# Editing a minibinder against Mini-ribonuclease 3

The starting design was an 89-residue minibinder that rested its second and third helices against Mini-ribonuclease 3 from Eubacteriales.

Target sequence: MTPAALAYLGDSVIEVLARELLVEKGIPDSARLNTAAAKYVRATAQSEAVERLSSVMNDAEAAVYRRGRNVGHTNTPRSASAAEYRRATGMEALFGWLWLGGDEGRARARELFDIAYEENNENDSEVQNV

Starting binder: QNSILPLVRSMSPAEAVDYIGDENDLAMRRFQQRVAALRAAGGPDAERRIERLRARHAVLREAMDKLEEEAPQGGDPEKIALVVEFARQ

Predicted structure:
């Protein structure tokens, strides 16, 4: 499985997890849901999120992240640096790889998602209460 | 005492990008570990020390990210070596 294919899958995995979380919080409006979900899936947000995983990834997870980070990209979004984009791709590869690992892999993906996005989750709770 | 400058000078641009990325990842891990140690130890100045460490890490990450962005165009081996050696402290 190539790192690019893993990142391809992981992009959708992270979005599903983010949307699941936001719907479960009771955000009722699709425009608000879309705005909130973007704060999870933007390259800058993924880059910040994966930094929180740096001390909790095991060796296999870190290796997959590194392979994804090292996927060659010549074009980056204007809103993110090349380094941020590479970290985001590494995170996507990690989540794609975990998702292919059956029930145990998916449970681990949910655990890491919660760690990576703890700060975003708190902010969205405040938005929900307004 | 051993400088990493000769190693960095021997790298292709692609090798340098990956090397800087690896060093940046290690710096992030060291930062998180140091924050955790300060929280576990506690004490009257723990939060202030954590804030100083976070500020230092933010500056370092910006420098490392810029090096990674520049490396495909040939980079500056002396600057890379200096920043990486600082990151390892």
């Amino acid at each position: 499985m190539t790192p690019a294919a893993l990142a391809y899958l992981g992009d959708s995995v992270i979005e599903v997890l983010a949307r699941e979380l936001l719907v479960e919080k009771g955000i009722p409006d699709s425009a608000r849901l879309n705005t909130a979900a973007a704060k999870y899936v933007r390259a800058t947000a993924q880059s910040e999120a994966v930094e929180r995983l740096s001390s909790v990834m095991n060796d296999a997870e870190a290796a997959v992240y590194r392979r994804g980070r090292n996927v060659g990209h010549t074009n980056t979004p204007r809103s993110a640096s090349a380094a941020e984009y590479r970290r985001a791709t590494g995170m996507e590869a990690l989540f794609g790889w975990l998702w292919l690992g059956g029930d145990e892999g998916r449970a681990r993906a949910r655990e890491l998602f919660d760690i990576a996005y703890e700060e975003n989750n708190e902010n969205d709770s405040e938005v929900q209460n307004v | 005492q051993n400088s990493i400058l000769p190693l960095v000078r021997s790298m292709s641009p692609a090798e340098a990008v990956d090397y800087i990325g690896d060093e940046n990842d290690l710096a992030m891990r060291r930062f998180q570990q140091r924050v955790a140690a300060l929280r576990a130890a506690g004490g009257p100045d723990a939060e202030r020390r954590i804030e100083r460490l976070r500020a230092r890490h933010a500056v370092l990450r910006e420098a490392m990210d810029k090096l990674e962005e520049e490396a495909p165009q040939g980079g500056d081996p002396e600057k890379i070596a200096l920043v990486v050696e600082f990151a390892r402290q």

The interface was dominated by acids facing arginines. Binder D18, D22 and D25 on helix 2, and D65 and E68 on helix 3, formed salt bridges to target R66, R69, R86 and R87. Nearby, binder M28 and R61 met target E51.

All structures and effects described here were computed, and none was confirmed by experiment. Each step made two binder edits to the incumbent, the best design up to that point.

## Step 1: D25→T and H57→I

Binder D25 formed a salt bridge with target R69, while binder H57 grazed target E51. Predicted affinity decreased sharply, and no reliable binding pose emerged. Threonine is neutral, so the missing charge beside R69 may have contributed.

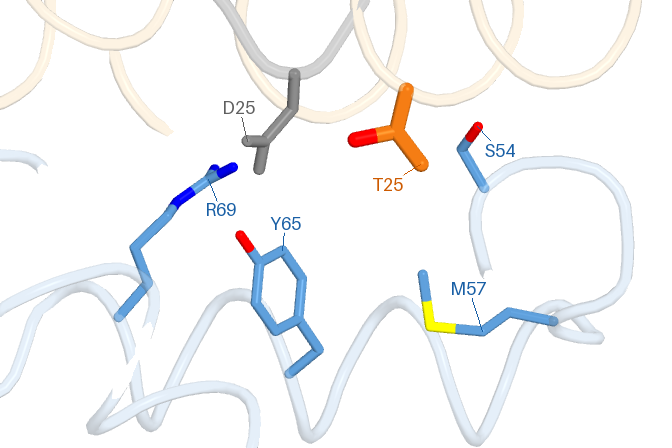
D25→T near target Y65 and R69, with the old side chain gray, the new one orange and the target's residues blue. The close-ups each come from a single predicted structure, whose polar contacts are dashed; the text goes by what most predictions agree on, which may be fewer bonds.

## Step 2: D65→Y and E68→D

Both original binder acids lay against target A83, with D65 bridging to target R87 and E68 to R86. The edits were computed to be highly unfavorable, leaving the pose uncertain. Removing one carboxylate and shortening the reach of the other plausibly loosened helix 3.

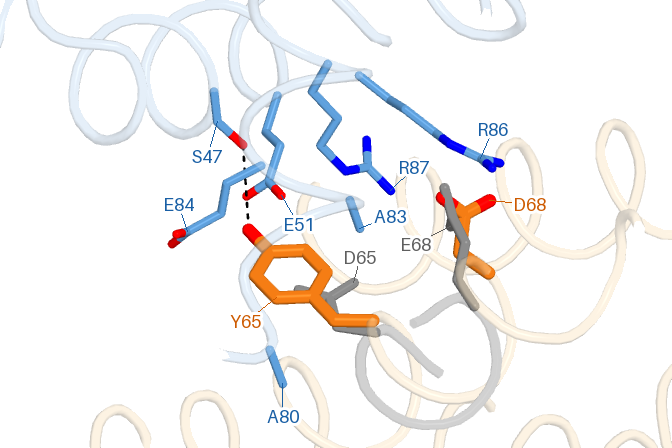
D65→Y and E68→D beside target A83, R86 and R87.

## Step 3: D18→L and E68→F

Binder D18 and E68 shared target R86 as a salt-bridge partner. D18 also touched target R69 and N70, and E68 touched A83. This variant was predicted to bind far more weakly and had no dependable pose. Two hydrophobic replacements probably left R86 without a countercharge.

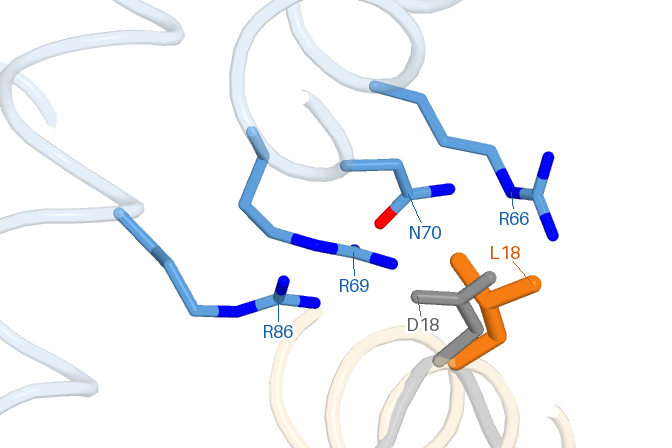
D18→L, overlaid on the earlier pose, near target R69, N70 and R86.

## Step 4: D65→A and E69→K

Binder D65 contacted target A83 and R87, whereas binder E69 only brushed target A82. The pair was expected to hurt greatly, and the binder could not be placed with confidence. Both edits made it less negative, which likely suited the arginine-rich surface poorly.

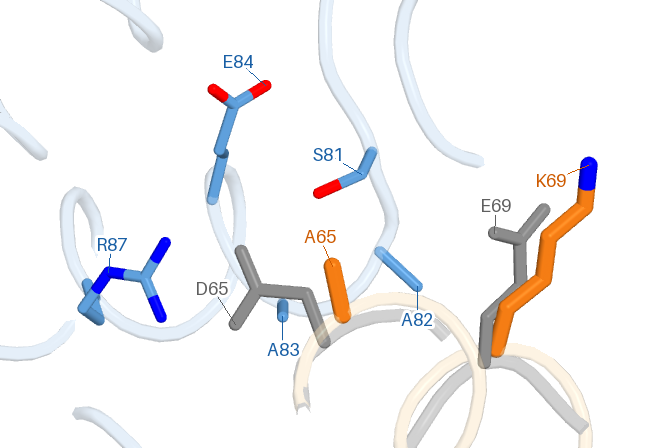
D65→A and E69→K, overlaid on the earlier pose, near target A82, A83 and R87.

## Step 5: M28→D and D65→E

Binder M28 packed against target E51 and R87, and binder D65 paired with that same arginine. Predicted affinity fell steeply, with no trustworthy pose. Aspartate may have traded methionine's packing for repulsion from target E51, and the longer acid at 65 may also have fitted badly.

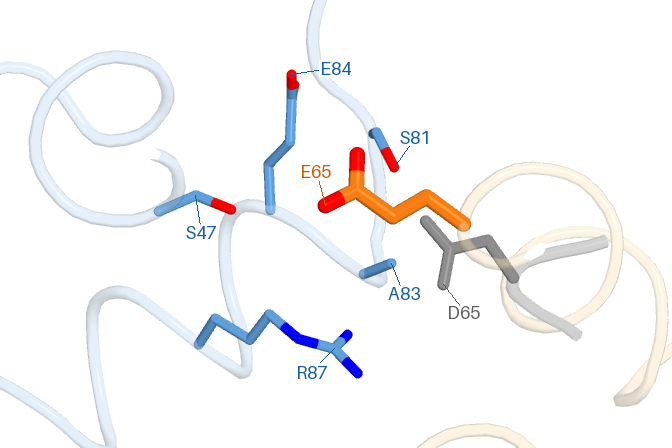
D65→E near target A83, E84 and R87.

## Step 6: D18→L and D25→W

Binder D18 engaged target R69, N70 and R86, and binder D25 bridged to R69. The result was computed to be unfavorable.

L18 kept only the N70 contact, W25 settled against target A62 and Y65, and binder R29 lost its hydrogen bond to the target S54 backbone. The new packing apparently could not repay the lost polar contacts.

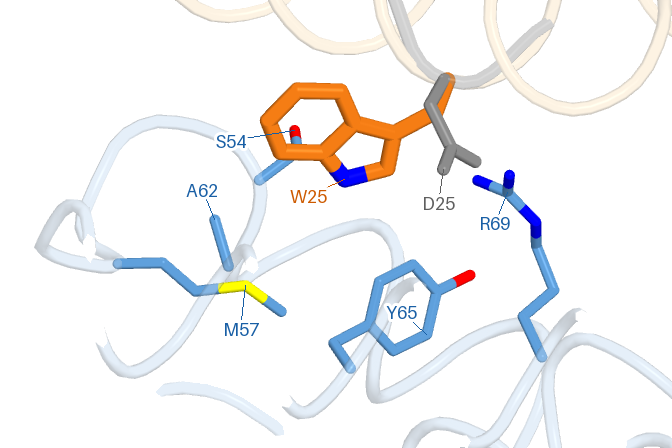
D25→W among target A62, Y65 and R69.

## Step 7: D25→A and M28→F

These edits replaced the binder acid paired with target R69 and the methionine lying on target E51 and R87. Much weaker binding was predicted, and the pose was unresolved. Alanine cannot make a salt bridge, and a rigid ring may have fitted worse than flexible methionine.

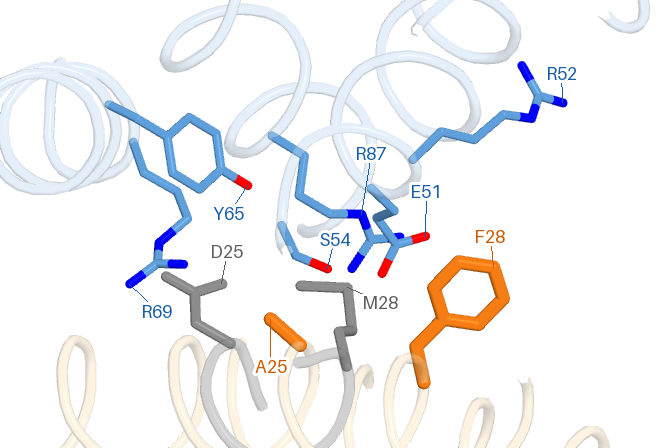
M28→F and D25→A near target E51, R69 and R87.

## Step 8: D22→E and D65→E

Binder D22 bridged target R66 and R69, while binder D65 met target A83 and R87. Lengthening both was expected to hurt severely, and no convincing pose was found. Charge was unchanged, which suggests that carboxylate placement mattered at one or both sites.

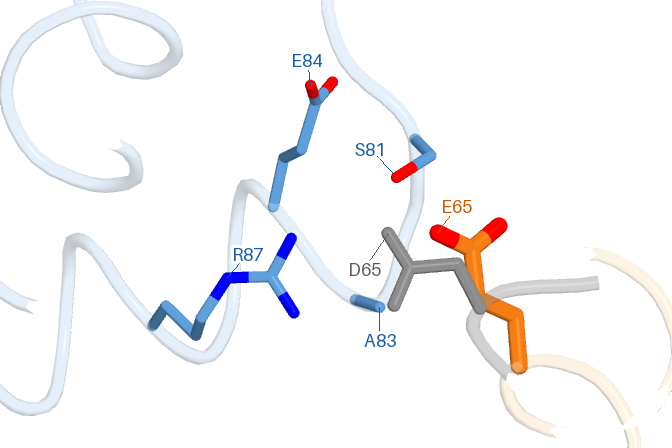
D65→E beside target S81, A83 and R87.

## Step 9: L26→A and Q32→W

Binder L26 had no consistent target contact, and binder Q32 only skimmed target E51, R52, S54 and S55. Predicted affinity increased, and this variant became the incumbent.

W32 packed against target E51 and R52, and binder M28 gained a backbone hydrogen bond to target S54. A broad indole ring can cover the aliphatic stems of charged side chains, making W32 the likelier contributor. A26 stayed out of contact, though its effect was not separated.

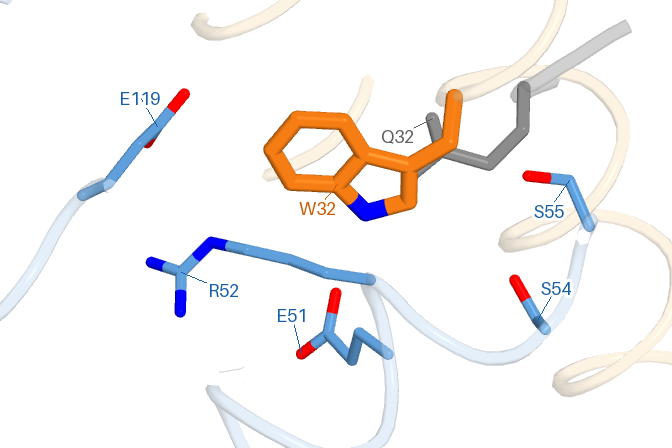
Q32→W beside target E51, R52, S54 and S55.

## Step 10: Q33→R and R61→E

Binder Q33 lightly touched target S55. Binder R61 packed and paired with target E51, but sat near the like-charged target R87. The edits were computed to be unfavorable.

The binder adopted a different pose, with E61 bridging target R69, R86 and R87 and R33 making no lasting contact. The new salt bridges presumably did not compensate for leaving the earlier arrangement.

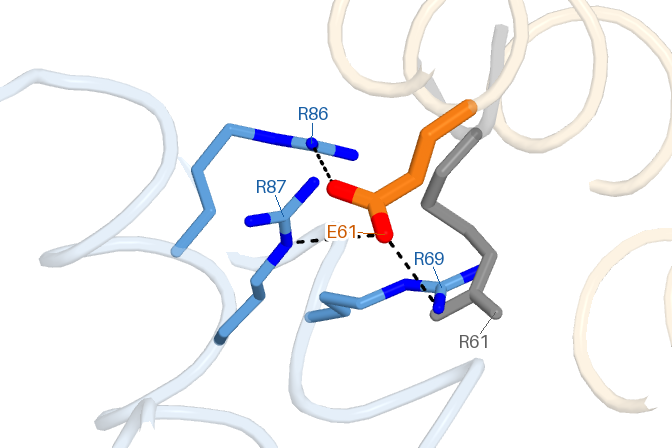
R61→E near target R69, R86 and R87, with the old binder overlaid on the new pose.

## Step 11: E51→W and E68→D

The binder's own E51 had no regular target contact, while its E68 met target A83 and R86. Predicted affinity dropped substantially.

W51 made no stable contact either, and D68 kept both partners, yet binder D18 lost its hold on target R69, N70 and R86. The shorter acid may have disturbed the sharing of R86, although the tryptophan could have acted indirectly.

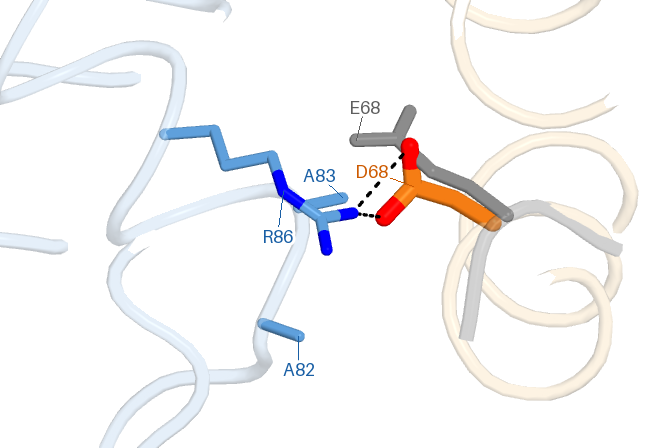
E68→D beside target A82, A83 and R86.

## Step 12: G21→L and R29→Q

Binder G21 made a backbone hydrogen bond to target R69, and binder R29 rested on target S54 and S55. The variant was predicted to bind much more weakly, without a credible pose. Glycine permits close approach, so leucine may have crowded R69, while glutamine may have covered the serines less well.

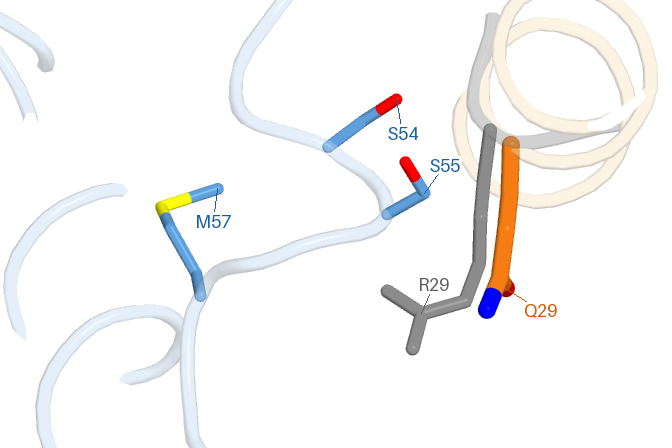
R29→Q near target S54, S55 and M57.

## Step 13: D18→A and D22→R

Between them, binder D18 and D22 contacted target R66, R69, N70 and R86. Replacing them was computed to be strongly unfavorable, and no pose could be trusted. Removing two acids and adding a positive charge among arginines probably turned attraction into repulsion.

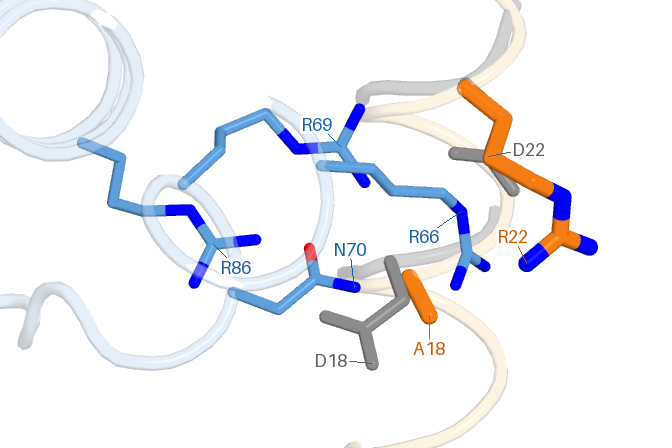
D18→A and D22→R, overlaid on the earlier pose, near target R66, R69, N70 and R86.

## Step 14: R61→K and E68→A

Binder R61 paired with target E51, and binder E68 contacted target A83 and R86. This combination was expected to hurt.

K61 reproduced the arginine's contacts, but A68 no longer engaged the target, and binder M28 lost its hydrogen bond to target S54. The missing R86 salt bridge was a likely cost.

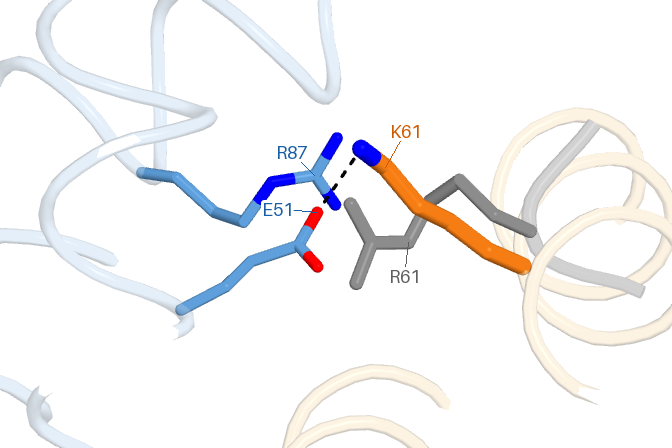
R61→K beside target E51 and R87.

## Step 15: D18→Y and D22→Y

The binder's D18 bridged to target R86 and touched R69 and N70, while its D22 bridged to target R66 and R69. A large decrease in affinity was predicted.

Y18 packed against N70 and Y22 scarcely reached R66. Binder E68 gained a bridge to target R69, but binder G21 lost its hydrogen bond there. Aromatic rings seemed poor substitutes for compact acids.

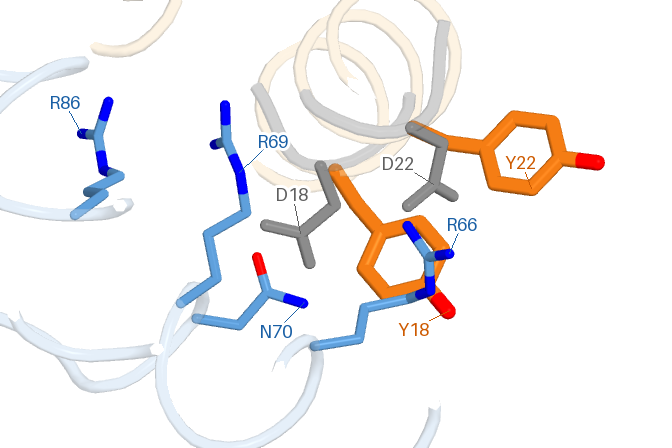
D18→Y and D22→Y among target R66, R69, N70 and R86.

## Step 16: D22→T and P72→G

Binder D22 held target R66 and R69, whereas P72, in a binder loop, had no persistent target contact. The variant was predicted to bind more weakly.

T22 hydrogen-bonded to R69. Binder D18 switched its salt bridging from target R86 to R66 and R69, and binder W32 lost its packing against target E51. D18 appeared to fill in only partly for the missing acid, and glycine may have loosened the loop.

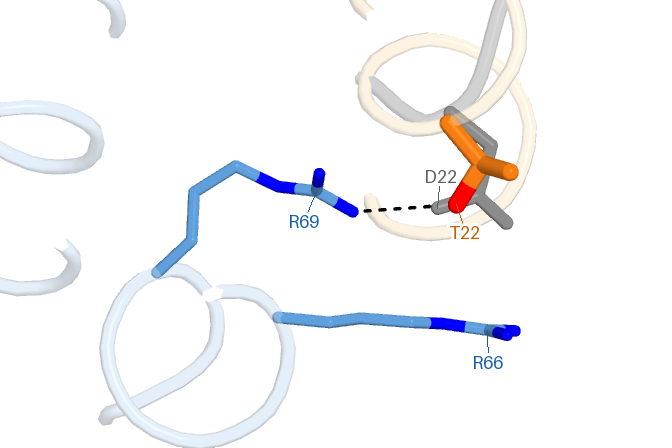
D22→T beside target R66 and R69.

## Step 17: N24→Q and A36→Y

Binder N24 just brushed target R87, and binder A36 had no sustained target contact. The edits were computed to be favorable, and the variant took over as the incumbent.

Q24 hydrogen-bonded to target R87, and Y36 to the target R52 backbone. Binder Q33 now packed against target S55 and binder R39 bridged to target E118, although binder D18 lost its packing against target N70. Both longer side chains plausibly helped by reaching new partners, but neither was tested alone.

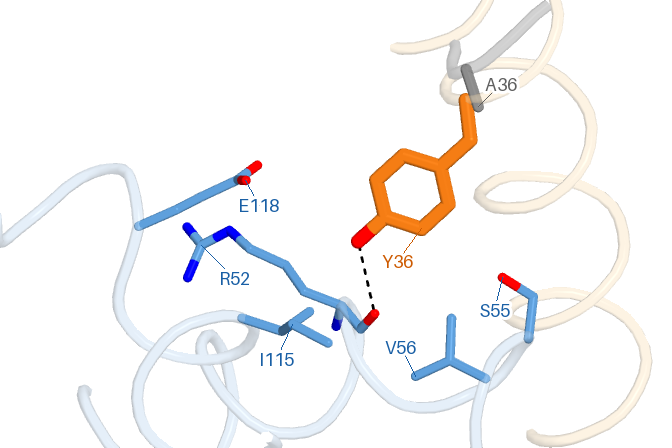
A36→Y near target R52, S55 and E118.

## Step 18: D22→E and Q33→I

Binder D22 paired with target R66 and R69, and binder Q33 lay against target S55. Predicted affinity decreased markedly.

E22 and I33 barely reached R66 and S55, respectively, and binder E68 lost its packing against target A83. The extra methylene at 22 may have carried the carboxylate out of position, consistent with step 8.

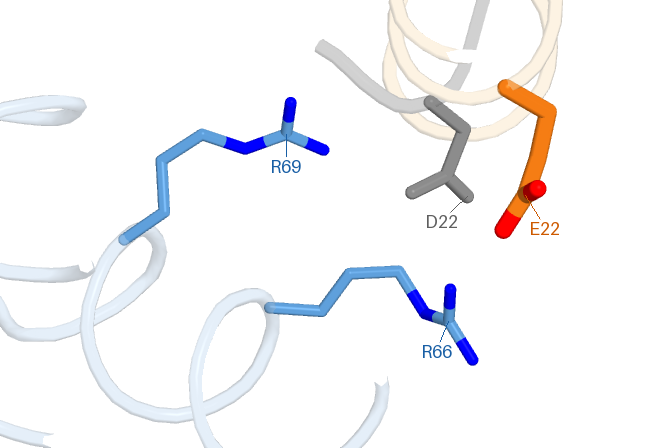
D22→E beside target R66 and R69.

## What this target wants from a binder

The best design came from step 17 and carried N24→Q, L26→A, Q32→W and A36→Y. It had a confidently modelled interface and was predicted to bind far more tightly than the start.

Final binder: QNSILPLVRSMSPAEAVDYIGDEQDAAMRRFWQRVYALRAAGGPDAERRIERLRARHAVLREAMDKLEEEAPQGGDPEKIALVVEFARQ

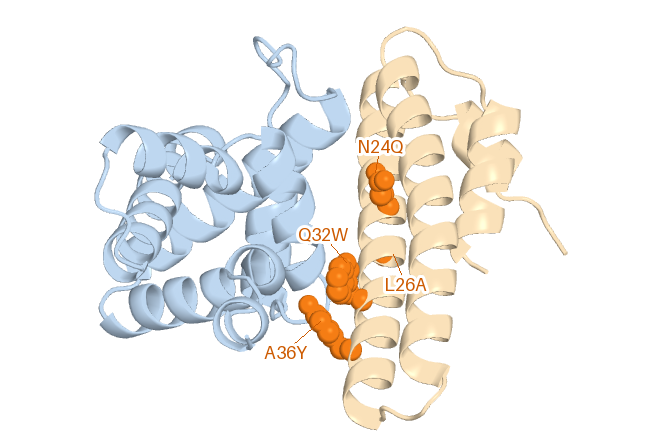
The final complex, with the target pale blue, the binder pale orange and the side chains that differ from the start as orange spheres.

The predictions favored keeping the binder acids that faced the target's arginines: aspartate at 18 for R86, at 22 for R66 and R69, at 25 for R69 and at 65 for R87, plus glutamate at 68 for R86. They also favored retaining binder G21 against target R69, M28 and R61 against target E51, and R29 against target S54 and S55. Because edits came in pairs, these individual preferences remain inferences.

The computed gains came with longer side chains at underused helix 2 positions: tryptophan at 32 to cover target E51 and R52, glutamine at 24 to reach target R87, and tyrosine at 36 to bond to the target R52 backbone.

The predictions argued against neutralizing or reversing the core acids, replacing them with hydrophobic groups, or even exchanging aspartate and glutamate. They favored leaving that charged network intact and adding packing and hydrogen bonds around it.